A nanobody against the helix and strands of a CobW-like protein

A protein surface that mixes hydrocarbon with charge sets its partner two tasks at once: covering the nonpolar groups, and giving the polar ones something in return for the water they lose. Such a site occurred on the cobalamin synthesis protein CobW-like protein of Paraburkholderia silvatlantica, where leucines and phenylalanines lay among charged residues on a helix, several strands and a loop. All structures and outcomes described here were computed, not measured, so the predicted effects on binding may be mistaken.

The target sequence was: MTHTHDDDVMSFVYRNTTPLDQEKLDAFFGTIVSIYGASMLRYKGVLNIAGLDRRLVFHGVHMIFGADFGKAWSPNDIRETRIVFIGKQLPADIIKAGLDGCA

The starting nanobody was: DVQLVESGGGLVHPGGSLRLSCAASGRTDYILTMGWFRQAPGKDREFVAAISRLGNKTYYADSVQGRFTISRDNDKNSVYLQMNSLKPEDTAVYYCAAGERFSQAYKPENYDYWGRGTQVTVSS

Predicted structure:
């Protein structure tokens, strides 16, 4: 029986309550999609952008993604960036460290 | 809300170059995509180029690929369209557009704000 680490599909979740700098995030996200996009089967999330009062909602498959500013944060919300990545052999520690560098 | 002002249009000979500028003002914090569309007399408005945040992704219509370059200046909330190797077929009113979403940049319905347009005429 082939146990399918050819299934080597993995997933991980990035979470951070520190707001992210939009310019750093723009550059980092472009880099990640360029390098790992073919291996990212699906990625989606909600971003807490520094200085902005609305969630940035995004989703993608490989190199193709979309985004929209969504619902405003309510006063009672804990503003949290949360991104789910699903893909093959993704370097989760590198991606998370790069996202932390956008904070 | 958001105002877009185009500039840089004019008359050029075939093979010439022009650089269009679009300055955005107002509540620009939520703009994710800016782009250019054009409309020749008697024709539908057509997509030319776009640039989106979150990856700095650029898109071009096939008819301008390799001749036109879109770029963004974050310090000035401005986008530019460098148009090289201009042809009579490029004659049109060029419109700047901006949207609060990044999806299917070639569709005009995905843009929330539009400039008044600037005329580009390519003629002998």
């Amino acid at each position: 029986m082939t146990h399918t680490h050819d299934d080597d599909v993995m997933s991980f979740v990035y979470r951070n309550t520190t707001p992210l700098d939009q310019e750093k995030l723009d550059a980092f996200f472009g880099t990640i999609v360029s390098i790992y996009g073919a291996s990212m089967l699906r990625y989606k999330g909600v971003l807490n952008i520094a200085g902005l009062d609305r969630r940035l909602v995004f989703h993608g498959v490989h190199m193709i993604f979309g985004a929209d500013f969504g619902k405003a944060w309510s006063p009672n919300d804990i503003r949290e960036t949360r991104i789910v990545f699903i893909g093959k052999q993704l370097p989760a520690d590198i991606i998370k460290a790069g996202l932390d560098g956008c904070a | 809300d958001v105002q877009l002002v185009e500039s840089g249009g004019g008359l050029v000979h075939p093979g010439g170059s022009l650089r269009l500028s679009c300055a955005a003002s107002g509540r620009t914090d939520y703009i994710l995509t800016m782009g250019w569309f054009r409309q020749a007399p008697g024709k539908d408005r057509e997509f030319v180029a776009a640039i989106s945040r979150l990856g700095n992704k650029t898109y071009y219509a096939d008819s301008v690929q390799g001749r036109f370059t879109i770029s963004r200046d974050n310090d000035k909330n401005s986008v530019y369209l460098q148009m090289n190797s201009l042809k009579p077929e490029d004659t049109a009113v060029y419109y700047c557009a901006a949207g609060e979403r990044f999806s299917q940049a070639y569709k005009p319905e995905n843009y929330d704000y539009w400039g008044r347009g600037t005329q580009v005429t390519v003629s002998s």

Residues were numbered sequentially along each chain, not by an antibody scheme. In the starting model, the binder's CDR1 laid Tyr30 and Leu32 against the target's loop and strands. CDR2 met the helix through Arg53, Leu54 and Gly55, and CDR3 brought Glu100, Arg101 and Phe102 to the strands. Every replacement was made in the binder, and each variant was compared with the working design, the best obtained up to that point.

Tyr30Phe + Glu100Tyr ranked far lower than the starting design. Tyr30 had rested on the target's Leu52, Arg54 and Phe69 and hydrogen-bonded to its Asp53 backbone, while Glu100 had formed a salt bridge with the same Arg54. The variant lacked both the original hydroxyl and the negative charge, and could not be placed reliably on the target. The two effects were inseparable.

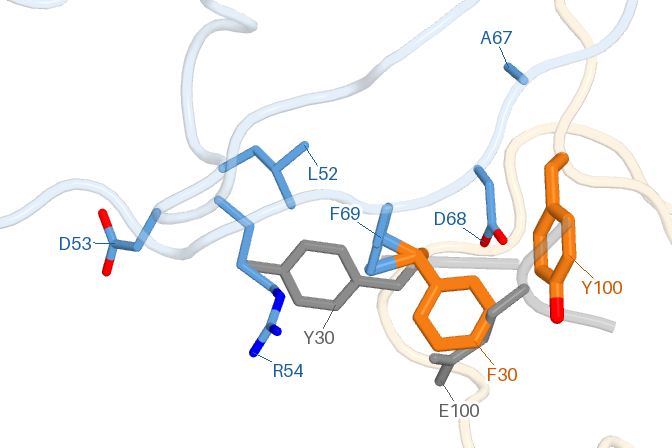
Tyr30Phe + Glu100Tyr near the target's Asp53, Arg54 and Phe69, with old side chains gray, new ones orange and target residues blue. The close-ups each come from a single predicted structure, whose polar contacts are dashed; the description keeps to bonds found in a majority of the models.

Tyr30Gly + Arg53Trp was strongly disfavored by the calculation. Glycine removed the CDR1 ring altogether. Tryptophan put a bulky, neutral group where Arg53 had lain against the target's Gln22 and paired with its Asp26. Either change might have explained why no dependable complex emerged.

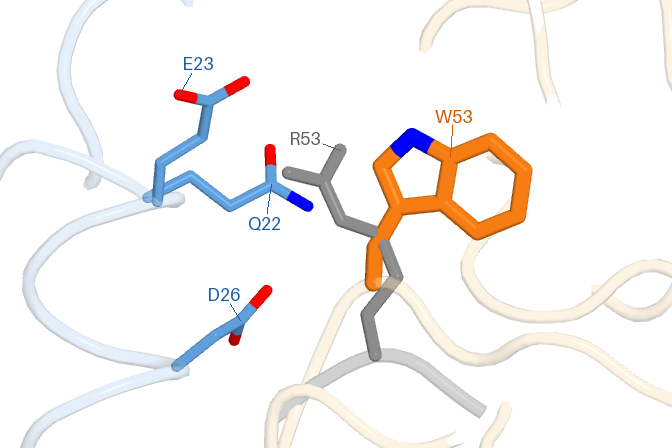
Arg53Trp beside Gln22, Glu23 and Asp26 of the target.

Arg101Leu + Phe102Tyr gave a much poorer predicted binder, with no well-defined binding mode. Arg101 had touched the target's Asp68, and Phe102 had covered its Phe65 and Ala67 while bonding backbone to backbone with Ala67. A hydroxyl in that nonpolar contact may have been costly, although the arginine was lost at the same time.

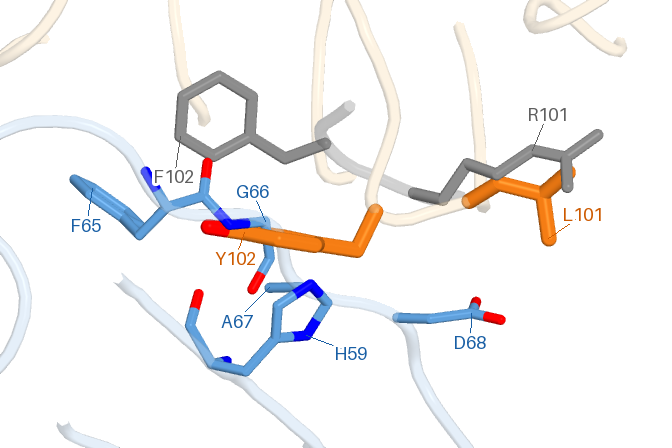
Arg101Leu + Phe102Tyr, overlaid on the earlier design's pose, near target residues Phe65, Ala67 and Asp68.

Gln104Asn was predicted to be tolerated, without gain. Neither amide made lasting contact with the target from this CDR3 position, so shortening the side chain apparently mattered little. The starting design was kept.

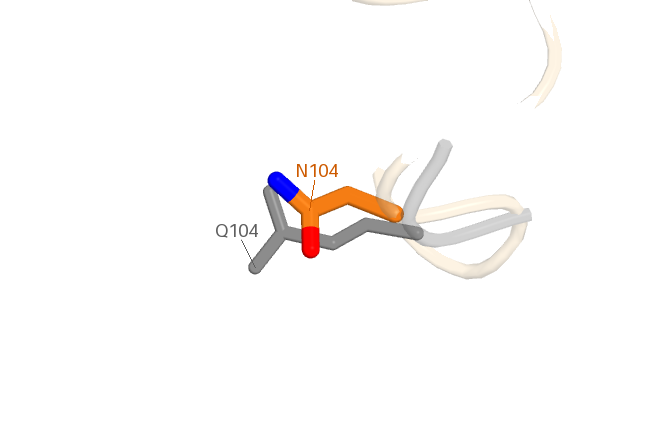
Gln104Asn, with no target residue near enough to be drawn.

Gly55Asp was predicted to weaken binding severely. The glycine had made a backbone hydrogen bond to the backbone of the target's Asp26. The variant's orientation was uncertain, but a carboxylate so near that acidic residue would plausibly have been repelled and poorly hydrated.

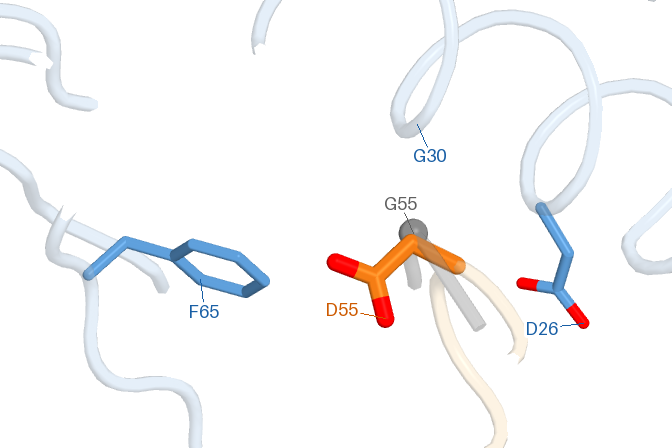
Gly55Asp with the target's Asp26, Gly30 and Phe65.

Gly55Glu + Glu100Asp also ranked far lower and yielded no trustworthy placement. It again brought an acid to position 55, while shortening the side chain that had reached the target's Arg54. The preceding result made the new charge a likely cause, without clearing the shorter aspartate.

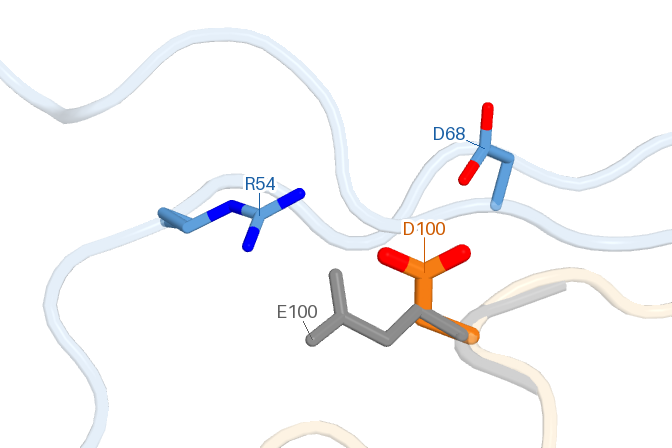
Glu100Asp, superimposed on the earlier design's pose, beside the target's Arg54 and Asp68.

Arg53Leu was predicted to be highly damaging. Leucine offered hydrocarbon but could not reproduce the salt bridge to the target's Asp26, and the model no longer settled on a clear complex. As a single replacement, it suggested that the arginine's charge and reach helped to locate CDR2 on the helix.

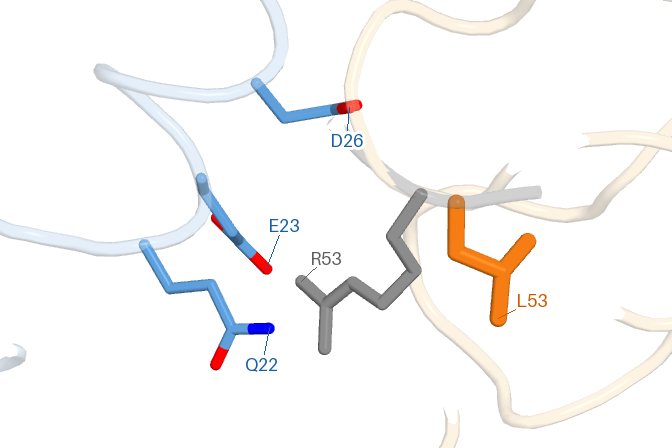
Arg53Leu next to target residues Gln22, Glu23 and Asp26.

With Tyr30Ser, the nanobody became a far poorer predicted binder and could not be positioned with any assurance. Serine retained a hydroxyl, but on a side chain probably too short to cover the target's Leu52, Arg54 and Phe69 or to reach its Asp53 backbone. A hydroxyl alone was evidently no substitute for tyrosine.

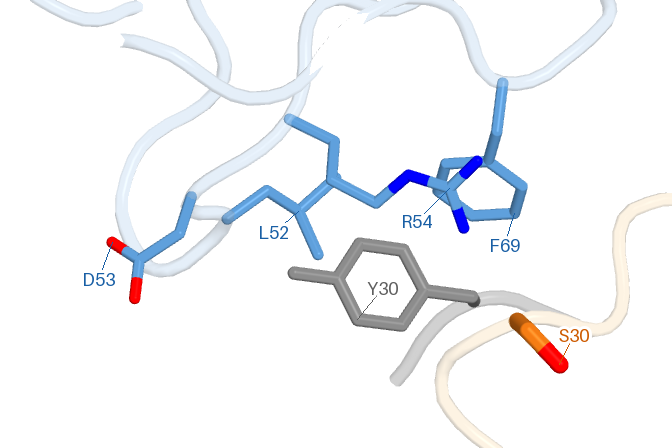
Tyr30Ser among the target's Leu52, Asp53, Arg54 and Phe69.

The calculation heavily disfavored Leu54Val + Glu100Leu. The binder's Leu54 had sat among the target's Leu25, Phe29, Phe58 and Phe65, a nonpolar cluster that the shorter valine might have filled incompletely. Leucine at position 100 also abolished the salt bridge to the target's Arg54. No reliable geometry remained to distinguish these explanations.

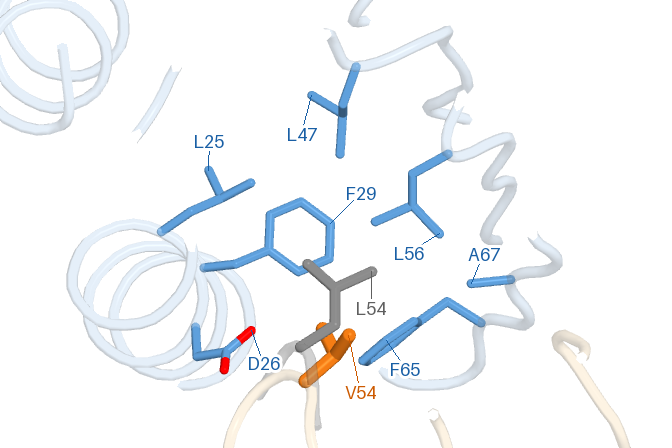
Leu54Val, laid onto the earlier design's pose, with the target's Leu25, Phe29, Leu47 and Phe65.

Arg53Lys + Gly55Val ranked about level with the starting design and was not adopted. Lysine kept the positive charge but only grazed the target's Asp26, losing the salt bridge. Valine traded the glycine's backbone bond for contact with the target's Phe29, Gly30 and Phe65. A gain may have offset a loss, and position 55 clearly had room for a side chain.

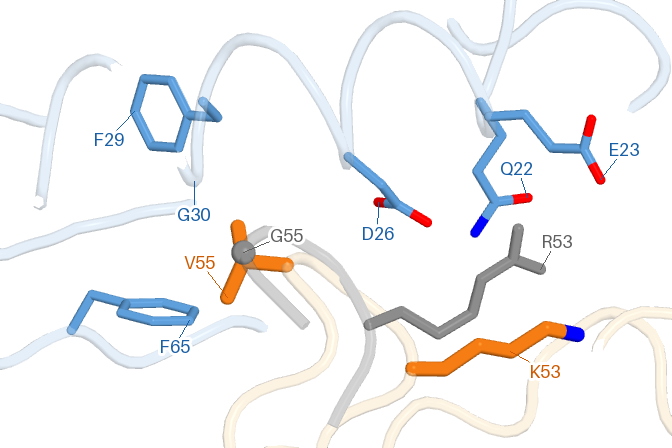
Arg53Lys + Gly55Val against target residues Gln22, Asp26, Phe29 and Phe65.

Met34Thr + Gly55Ile was predicted to strengthen binding, and became the working design. Isoleucine gave up the glycine's backbone bond and lay against the target's Phe29 and Phe65. Its neighbors gained contacts too: Leu54 reached the target's Leu47 and made a backbone bond to Gly30, and Asn56 hydrogen-bonded to the target's Asp26 backbone. Covering the aromatic rings was the likelier source of the gain, since CDR1 position 34 had no persistent target contact before or after, but an indirect contribution from threonine remained possible.

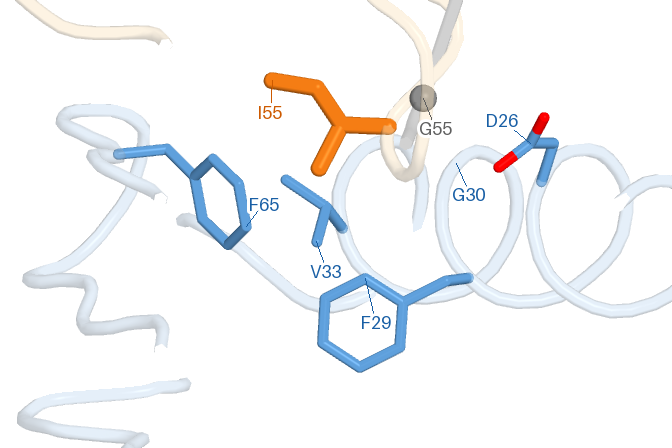
Gly55Ile beside the target's Phe29, Gly30, Val33 and Phe65.

Leu32Ile + Arg53Leu ranked lower than this working design. Leu32 had touched the target's Leu56, Ala67, Asp68 and Phe69, whereas isoleucine retained only Ala67 and Phe69. Leu53 lost the arginine's hydrogen bond to the target's Gln22 and its salt bridge to Asp26, and the adjacent Leu54 lost its hold on the target's Phe29, Gly30 and Leu47. A new backbone bond from Glu100 to the target's Phe69 apparently did not compensate.

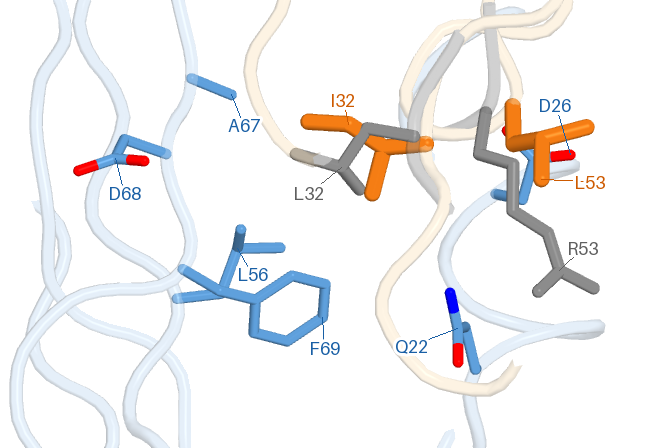
Leu32Ile + Arg53Leu with the target's Gln22, Asp26, Leu56, Ala67 and Phe69.

Phe102Ile was favored by the calculation and was carried forward. In the working design, the phenylalanine had covered only the target's Phe65. Isoleucine covered both Phe65 and Ala67 and preserved the backbone bond to Ala67. The neighboring Arg101 gained a salt bridge with the target's Asp68, though Leu32 lost touch with the target's Leu56. The compact, β-branched side chain, a type common in strands, may have seated CDR3 more closely.

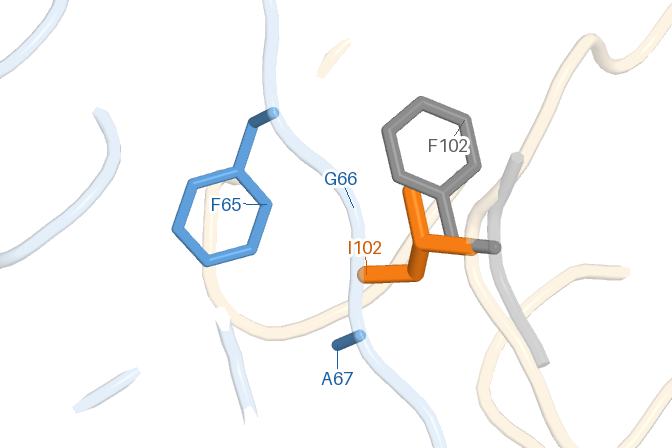
Phe102Ile against Phe65, Gly66 and Ala67 of the target.

Arg101Glu was predicted to weaken binding greatly. Glutamate still lay against the target's Asp68, but the salt bridge had given way to two adjacent negative charges, whose repulsion was the probable cause.

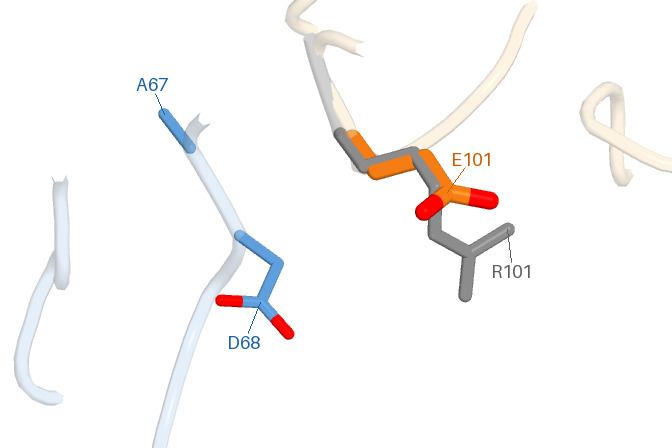
Arg101Glu near the target's Ala67 and Asp68.

Tyr30Val + Glu100His fell far lower in the ranking. Valine touched only the target's Phe69, surrendering the tyrosine's contacts with Leu52 and Arg54 and its bond to the Asp53 backbone. Histidine also rested on Phe69, in place of the salt bridge to the target's Arg54. Although Leu32 regained the target's Leu56, the loop region was left poorly engaged, consistent with the other variants lacking Tyr30.

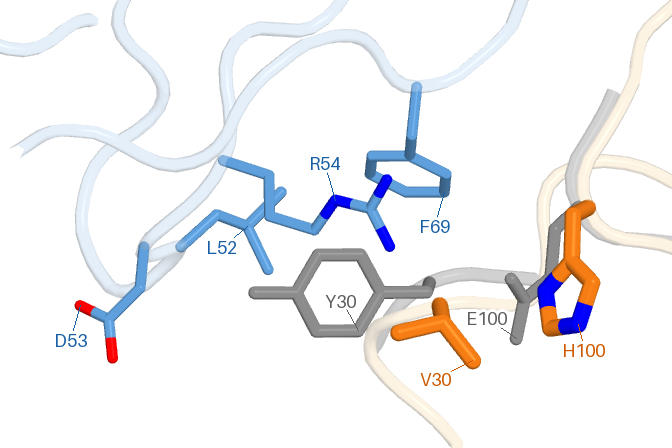
Tyr30Val + Glu100His with target residues Leu52, Asp53, Arg54 and Phe69.

Ser103Gly left predicted binding essentially unchanged and was set aside. The CDR3 serine had no regular partner on the target, and glycine merely brushed its Phe65. Leu32 lost contact with the target's Ala67, at no evident net cost.

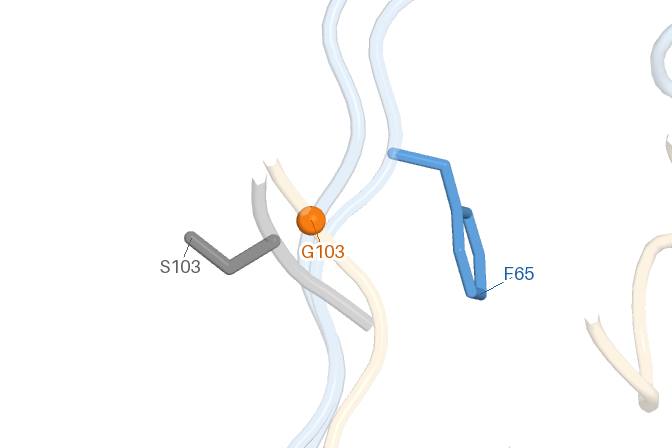
Ser103Gly near the target's Phe65.

Asp29Asn + Arg101Ala was predicted to be tolerated, and the working design stood. In CDR1, asparagine touched the target's Leu52 just as aspartate had, and Leu32 recovered the target's Leu56. Alanine remained against the target's Asp68 without a salt bridge. Unless the asparagine masked a loss, avoiding a negative charge at position 101 mattered more than supplying a positive one.

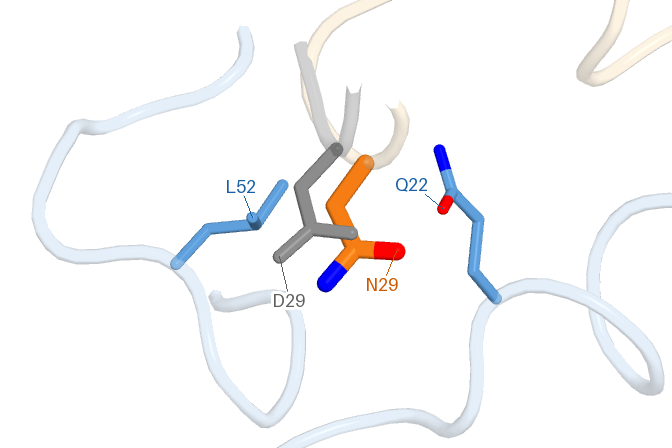
Asp29Asn beside the target's Gln22 and Leu52.

Asp29Ser + Ser52Val was predicted to be advantageous and became the working design. Serine only lightly touched the target's Gln22 and Leu52, and CDR2 position 52 made no sustained target contact as either residue. Elsewhere, Leu32 regained the target's Leu56 and Ile55 extended to its Val33, while Glu100 lost its salt bridge to the target's Arg54. The replaced residues' own contacts did not explain the gain; a small adjustment of the loops was possible, and neither replacement could be credited alone.

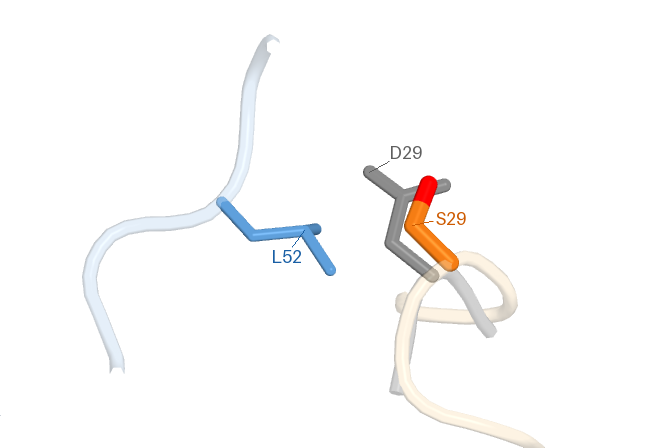
Asp29Ser next to the target's Leu52.

This design, carrying Asp29Ser + Met34Thr + Ser52Val + Gly55Ile + Phe102Ile, was the best overall. It ranked far higher than the start, and its interface was predicted with confidence.

Its sequence was: DVQLVESGGGLVHPGGSLRLSCAASGRTSYILTTGWFRQAPGKDREFVAAIVRLINKTYYADSVQGRFTISRDNDKNSVYLQMNSLKPEDTAVYYCAAGERISQAYKPENYDYWGRGTQVTVSS

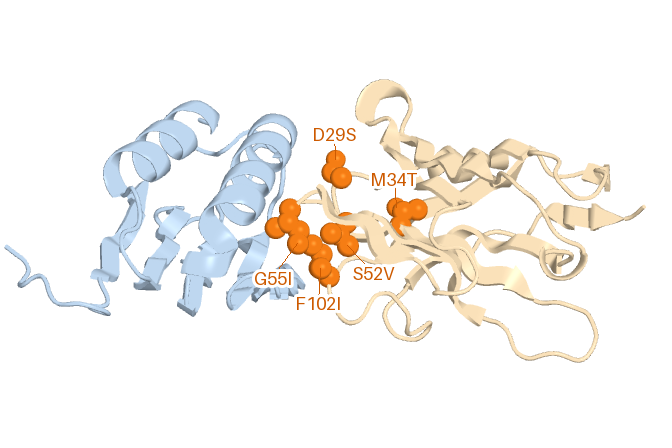
The final complex, with the target pale blue, the binder pale orange and side chains differing from the start as orange spheres.

The predictions favored a binder with an aliphatic center and well-matched polar edges. At the center, Leu54 lay among the target's Leu25, Leu47, Leu56 and Phe65, with branched nonpolar side chains at binder positions 55 and 102 covering its Phe29, Val33, Phe65 and Ala67. Leu32 added contact with the target's Leu56 and Phe69. Backbone bonds from Leu54 to the helix and from Ile102 to the strand accompanied this packing. At the edges, the calculation preferred tyrosine at position 30, with its ring and its bond to the target's Asp53 backbone, and arginine at position 53 opposite the target's Asp26.

The predictions disfavored acids at binder positions 55 and 101, near the target's Asp26 and Asp68, as well as a small side chain at 30 and leucine at 53. Positions 103 and 104 accepted modest changes. The salt bridges of Arg101 and Glu100 appeared dispensable in some settings, although Glu100 was never replaced alone. One possible liability remained untested: the binder's framework Asp75 lay close to the like charge of the target's Glu23.